# Substitutions in a minibinder against Immediate-early protein 2

A phenylalanine on a strand marks this site on Immediate-early protein 2 from Actinomycetes, where strands, loops and a helical stretch form a largely nonpolar surface. The sequence shown may be one domain of the protein. All structures and binding effects here are model predictions, and experiments might show otherwise.

Target sequence: MALIEIVREVPLTPSDAWRRVTTWERHGEFVPLTRITTTADGFDAFTGIGPVGFHDPMEVVEWREPSFCRLEKRGHIVTGWAELSVEPVGDTGVSRVTWREDIHVVGMPRFMDGVTRASSRALFSRVIDGLLS

Starting binder, 71 residues: QPPSREERKARALERLLAVERFFGEQTPAIARELRRAGGNEERRRELLERFAAYAFFFAIVREALLEQLAQ

Folding the sequences together gives this model.
Amino acid sequence: MALIEIVREVPLTPSDAWRRVTTWERHGEFVPLTRITTTADGFDAFTGIGPVGFHDPMEVVEWREPSFCRLEKRGHIVTGWAELSVEPVGDTGVSRVTWREDIHVVGMPRFMDGVTRASSRALFSRVIDGLLS
Amino acid sequence: QPPSREERKARALERLLAVERFFGEQTPAIARELRRAGGNEERRRELLERFAAYAFFFAIVREALLEQLAQ
Repeated sequence: MALIEIVREVPLTPSDAWRRVTTWERHGEFVPLTRITTTADGFDAFTGIGPVGFHDPMEVVEWREPSFCRLEKRGHIVTGWAELSVEPVGDTGVSRVTWREDIHVVGMPRFMDGVTRASSRALFSRVIDGLLS
Repeated sequence: QPPSREERKARALERLLAVERFFGEQTPAIARELRRAGGNEERRRELLERFAAYAFFFAIVREALLEQLAQ
């Protein structure tokens, strides 16, 4: 079940759109206080000030460049998954980029689920727009 | 029919107050757990990491709700 879905149509080839969204290091440019460290199997997102922060390590579990990938969250505080799909829109030179993500923060009560997802969707929309701009 | 502008703002305020109550309770709760943890480094690290995650998610939720109230 997808909890967040962001769809954009951009005047980029599928490979160019794919490269922009999968340059994981650049994701940190659009998330406050966050830096990205690439790893052998994905990346780790650390959000914090100095030593105080939290990790959101992501493992790429499926990679079908330039059309689809899936990541699983492997941390102890933030759990879930993310998926990227990229497909051409006919022969128009436009690609449709779809980012889907499921996020849960351990210990956060269920009444927070809706507002957390809506706010995260807004944040990740800015990330995707920044990467594809 | 979509909700009116006034209905959306009233809903956003209600959510903001609930979110502030929840996170306002978490700081003293975490402080108590840190005192109980003593020198248990693994437990202390877990608590500080949870505090940081809660602070971040509170900030993005609060910002989004305040933007709705300003519209």

The binder's second helix presents Tyr54, Phe56 and Phe57 to the target, around target Phe54 and Val105. Its first helix lies against target Met108, Pro109, Phe111, Met112 and Val115. Every substitution is in the binder, and each mutant is compared with the parent, the best design so far.

1. What happens when Arg15 goes to Gly and Leu16 to Arg? In the first helix, Arg15 rests on target Val115, while Leu16 has no steady contact. The predicted effect is negative. Neither new residue holds a contact, and binder Phe56 loses target Val31. Glycine may loosen the helix, or the charge at 16 may disturb the binder's own packing.

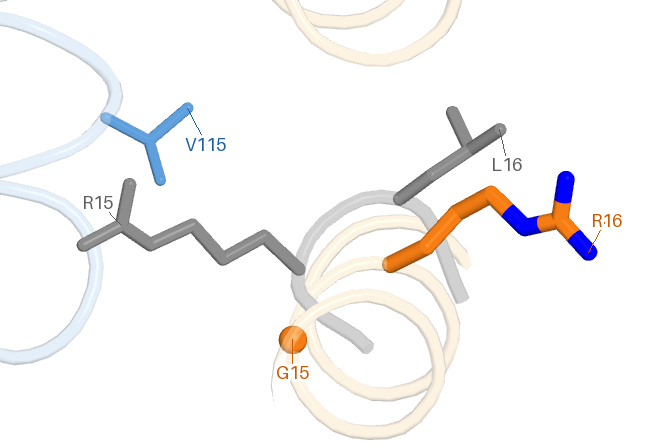
Arg15 to Gly and Leu16 to Arg near target Val115, with old side chains gray, new ones orange and the target blue. Throughout, dashed lines are the polar contacts of just the one model drawn; a bond that most other predictions lack is treated as absent in the text.

2. How does the binder respond to Ala53 to Ser with Glu63 to Ala? Both lie in the second helix, where Ala53 touches target Phe54 and Glu63 has no regular target partner. The predicted effect is strongly negative. The binder can no longer be placed reliably on the target, so no contacts are available to explain why.

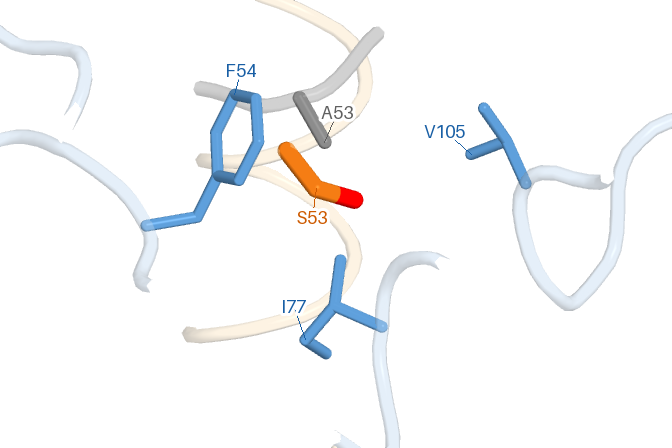
Ala53 to Ser beside target Phe54, Ile77 and Val105.

3. What follows from Ala52 to Trp and Phe56 to Val? Ala52 lies against target Gly53, and Phe56 reaches target Val31, Thr47, Phe54 and Leu123. This pair has a large negative predicted effect, and no dependable bound arrangement emerges. Tryptophan may be too bulky so near the target backbone, and valine probably cannot span the surface that the ring covers.

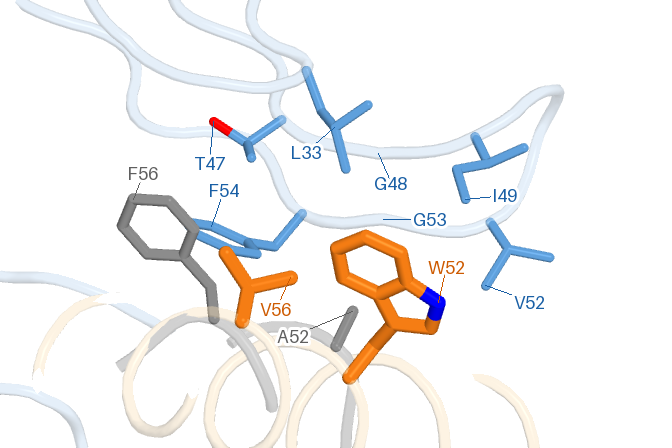
Ala52 to Trp and Phe56 to Val near target Thr47, Gly53 and Phe54.

4. Does Glu25 to Met matter? This first-helix glutamate makes no lasting contact with the target. The predicted effect is about neutral, and the parent is kept. Methionine also stays off the target, which suggests that the charge here matters little.

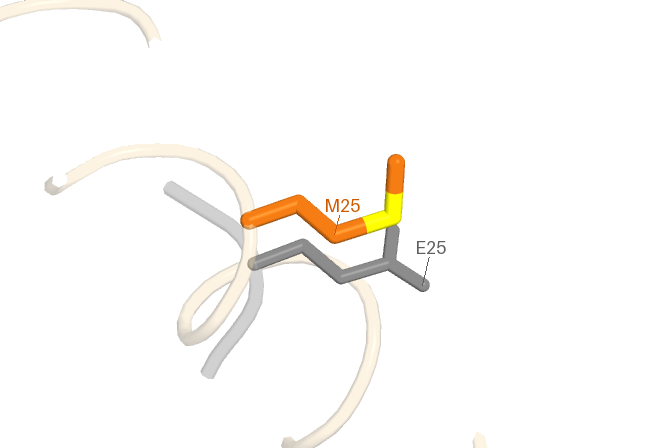
Glu25 to Met, with no target residue close enough to draw.

5. What do Ala18 to Ile and Phe57 to Tyr do together? Ala18 grazes target Phe111, while Phe57 sits among target Phe54, Ile103, Val105 and Thr116. Their predicted effect is negative. Ile18 settles against Phe111, but Tyr57 keeps only Val105 of those four partners. A hydroxyl probably suits this mostly nonpolar pocket poorly, though Ile18 may also contribute.

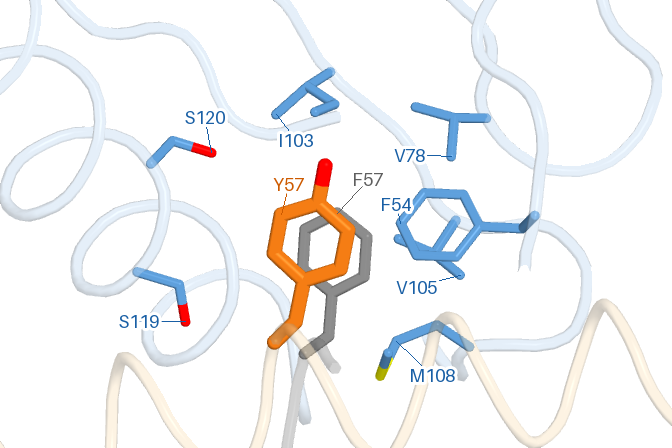
Phe57 to Tyr among target Phe54, Val78, Ile103 and Val105.

6. What if Ala53 to Ser comes with Glu63 to Asp? Of the old residues, only Ala53 has a steady partner, target Phe54. The predicted effect comes out negative. Ser53 still meets Phe54, but binder Phe56 loses target Leu123, and binder Phe23 loses target Met108 and Met112. A polar serine may be unwelcome beside the ring. The setback is smaller than in mutant 2, which differs only at 63, so an acid there may help indirectly.

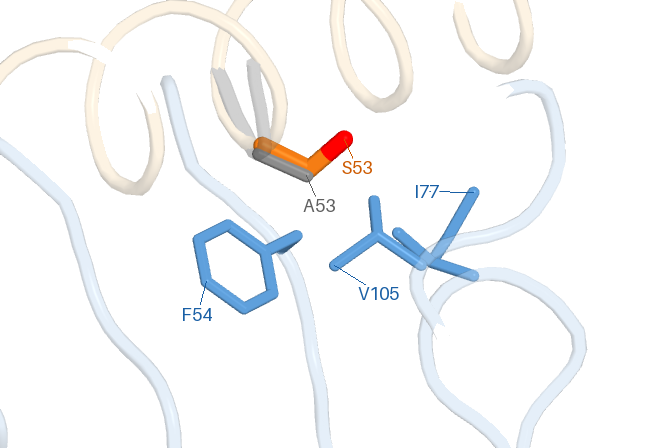
Ala53 to Ser with target Phe54, Ile77 and Val105.

7. How does Phe57 to Ile fare alone? The ring contacts target Phe54, Ile103, Val105 and Thr116. Replacing it has a negative predicted effect. Ile57 touches only target Val105 and Met108, suggesting that a shorter, branched side chain cannot fill the pocket even though it is nonpolar.

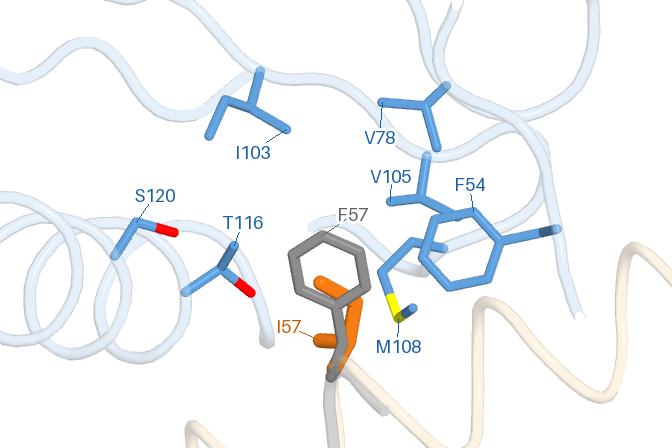
Phe57 to Ile among target Phe54, Ile103, Val105, Met108 and Thr116.

8. What comes of Gln26 to Leu? Gln26, in the first helix, has no steady target partner. The predicted effect is negative. Leucine finds no partner either, and nearby binder Phe23 parts from target Met108 and Met112. The helix may shift, but the contacts give no firm explanation.

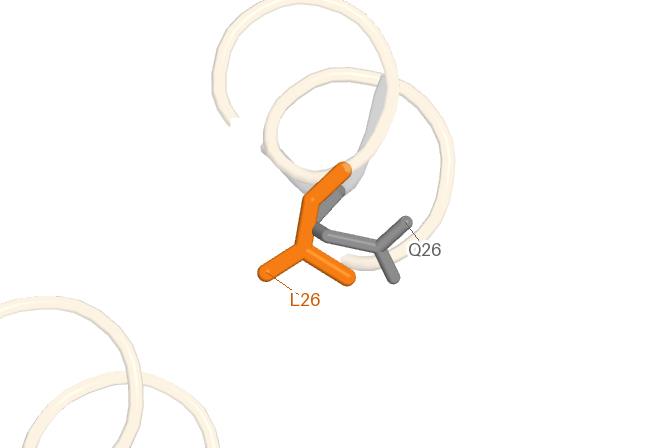
Gln26 to Leu, with no target residue near enough to show.

9. What is the result of Pro28 to Ala with Val61 to Ala? Pro28 is off the interface in the first helix, and Val61, in the second, presses on target Val115. The predicted effect is positive, and this mutant becomes the parent. Ala61 only brushes target Val115 and Ser119, while binder Phe57 gains target Val78. Binder Phe23 loses its methionine contacts, and binder Tyr54 loses a hydrogen bond to target Gly107. A smaller residue at 61 may let the second helix settle closer, or removing proline may steady the first.

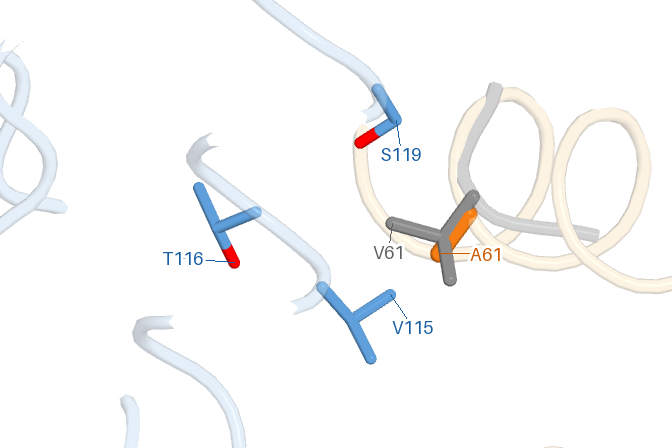
Val61 to Ala facing target Val115, Thr116 and Ser119.

10. How do Arg15 to Trp and Ala61 to Leu affect this parent? Arg15 contacts target Val115, and Ala61 lightly meets target Val115 and Ser119. The predicted effect is negative by a wide margin. Both new residues lie on Val115, but binder Phe22, Tyr54 and Phe56 lose target Phe111, Met108 and Val31, respectively. Extra bulk around Val115, from either substitution, may push the binder out of position.

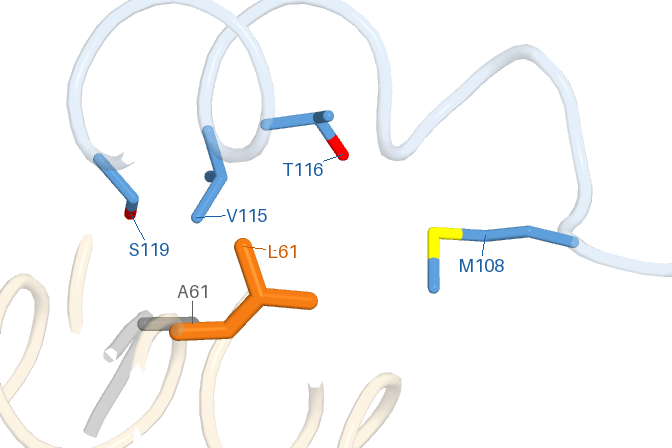
Ala61 to Leu near target Met108, Val115, Thr116 and Ser119.

11. What does Ala64 to Phe change? Ala64, late in the second helix, touches target Ser119. The substitution has a positive predicted effect and is carried forward. Phe64 covers target Ala118 as well as Ser119, and binder Ile60 gains target Leu123, although binder Phe57 loses target Val78. The small side chains on this part of the target helix probably leave room for a ring.

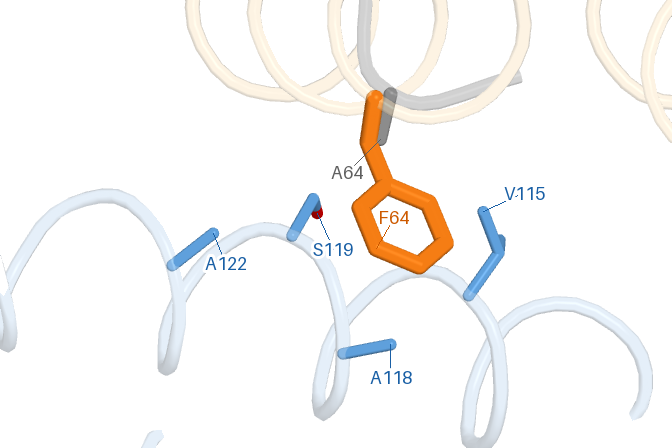
Ala64 to Phe beside target Val115, Ala118, Ser119 and Ala122.

12. What happens with Glu25 to Met plus Phe57 to Ile? Glu25 is off the interface, and in this parent Phe57 lies against target Ile103 and Val105. Together they give a negative predicted effect. Ile57 trades Ile103 for target Met108, binder Ala53 loses target Ile77, and Met25 makes no steady contact. Mutants 4 and 7 point to the missing ring as the likely cause.

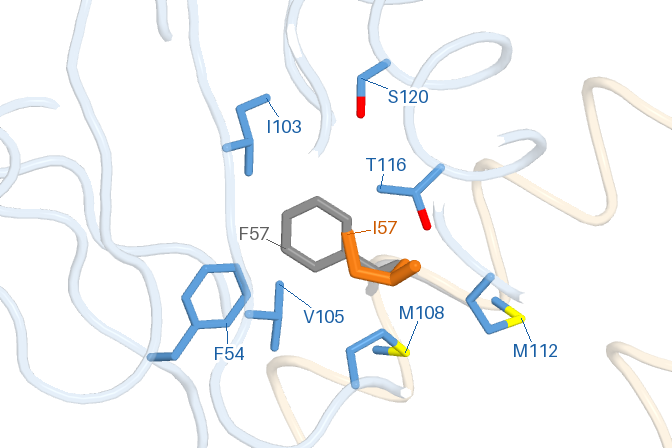
Phe57 to Ile near target Phe54, Ile103, Val105 and Met108.

13. And if Phe57 to Ile is paired with Ala29 to Arg? Ala29, in the first helix, has no target partner, while Phe57 meets target Ile103 and Val105. Again the predicted effect is negative. Arg29 forms no lasting contact, and Ile57 once more touches target Val105 and Met108. Its failure to reach Ile103 is a plausible reason, though arginine is not tested alone.

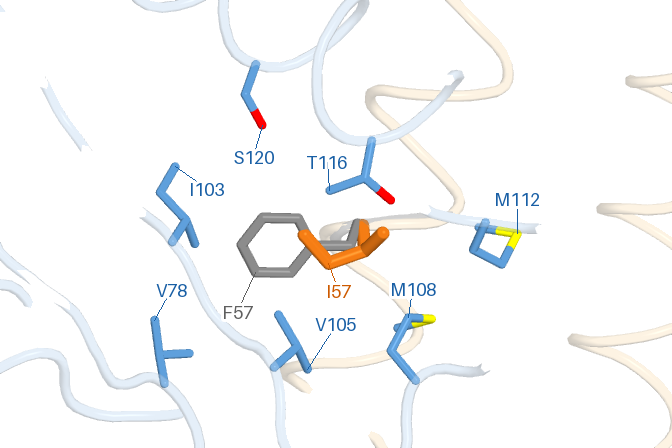
Phe57 to Ile with target Val78, Ile103, Val105 and Met108.

14. How does Ala61 to His turn out? Ala61 now rests on target Val115. The predicted effect is negative. His61 keeps Val115 and adds a hydrogen bond to target Thr116, yet binder Phe22, Ala53 and Tyr54 lose target Phe111, Ile77 and Met108, respectively. Making room for a large side chain here seems to cost more than the bond returns.

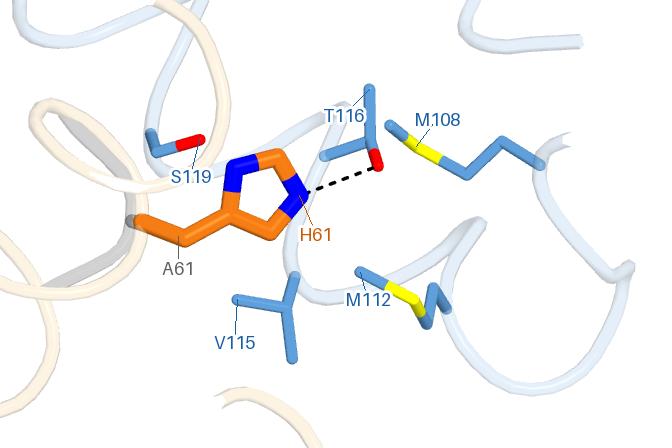
Ala61 to His facing target Met112, Val115, Thr116 and Ser119.

15. What do Ala18 to Phe and Glu25 to Met bring? Ala18 just reaches target Phe111, and Glu25 has no steady contact. The pair's predicted effect is negative. Phe18 lies against Phe111, Met25 stays clear of the target, and binder Phe57 gains target Phe54 and Val78. These added contacts do not explain the result. Since Met25 is about neutral in mutant 4, bulk at 18 is the likelier cause.

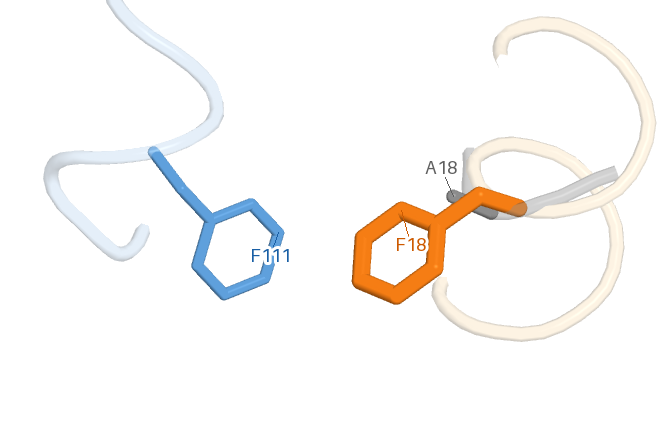
Ala18 to Phe next to target Phe111.

16. What follows from Phe22 to Gly with Ala59 to Gly? Phe22, in the first helix, covers target Met108, Pro109 and Phe111, while Ala59, in the second, is off the interface. The predicted effect is positive, and both glycines enter the parent. Gly22 only skims Phe111, and Gly59 has no target partner. Binder Gln26 now reaches target Pro109 and binder Phe57 gains target Phe54 and Val78, though binder Tyr54 loses target Met108. Removing the ring may let the binder seat differently against this loop, but neither glycine can be credited alone.

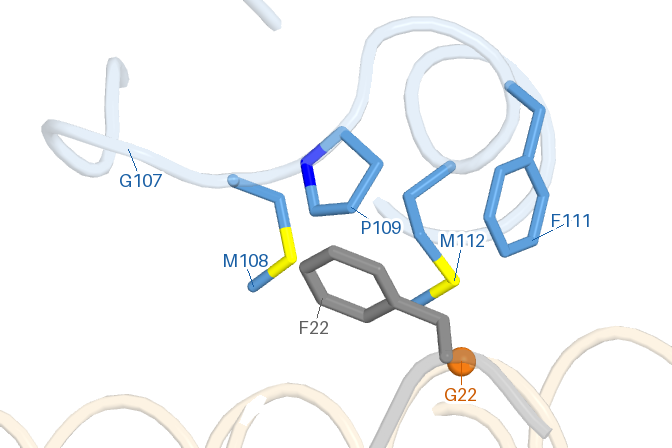
Phe22 to Gly beside target Met108, Pro109 and Phe111.

17. What is the effect of Gly22 to Phe with Ile60 to Tyr? Gly22 grazes target Phe111, and Ile60 sits against target Ser119 and Leu123. A strongly negative effect is predicted, so the parent stays. Phe22 regains target Pro109 and Phe111 as binder Gln26 loses Pro109. Tyr60 keeps Leu123 but exchanges Ser119 for target Pro32, while binder Tyr54 loses target Gly107 and binder Ala61 loses target Val115. Either ring may hold the binder away from its earlier position.

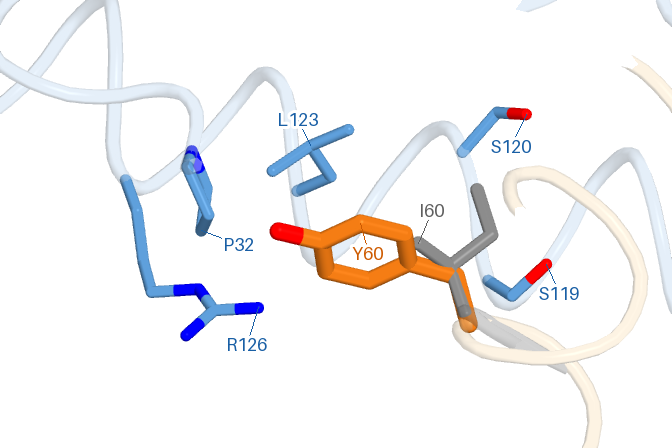
Ile60 to Tyr among target Pro32, Ser119, Leu123 and Arg126.

The best design is mutant 16, which carries Phe22 to Gly, Pro28 to Ala, Ala59 to Gly, Val61 to Ala and Ala64 to Phe. Relative to the start, their combined predicted effect is strongly positive, and the interface is modelled with confidence.

Final binder: QPPSREERKARALERLLAVERGFGEQTAAIARELRRAGGNEERRRELLERFAAYAFFFGIAREFLLEQLAQ

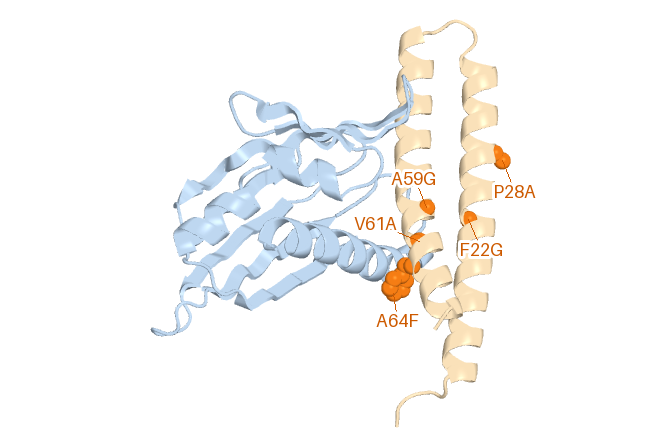
The final complex, with the target pale blue, the binder pale orange and side chains that differ from the start as orange spheres.

The predictions favor a binder whose second helix carries most of the interface. They prefer Phe57 to Ile, and probably to Tyr, in the pocket of target Phe54, Val78, Ile103 and Val105. They also favor Phe64 over Ala against target Ala118, Ser119 and Ala122. The best design keeps Phe56 across target Val31, Thr47, Phe54 and Leu123, and Ile60 on target Ser119 and Leu123. Binder Glu49 and Tyr54, neither of which is varied, hydrogen bond to the backbone of target His55 and Val106, respectively.

Between the large side chains, the predictions favor alanine at binder positions 52, 53 and 61. On the first helix they favor keeping Arg15 by target Val115 and Gln26 by target Pro109, with small residues at 18 and 22. Many of these preferences rest on paired substitutions and remain tentative. The changes to avoid appear to be losing the rings at 56 and 57, adding a hydroxyl at 53 or 57, removing the acid at 63, and adding bulk at 18, 52, 60 or 61, even where it creates a new contact.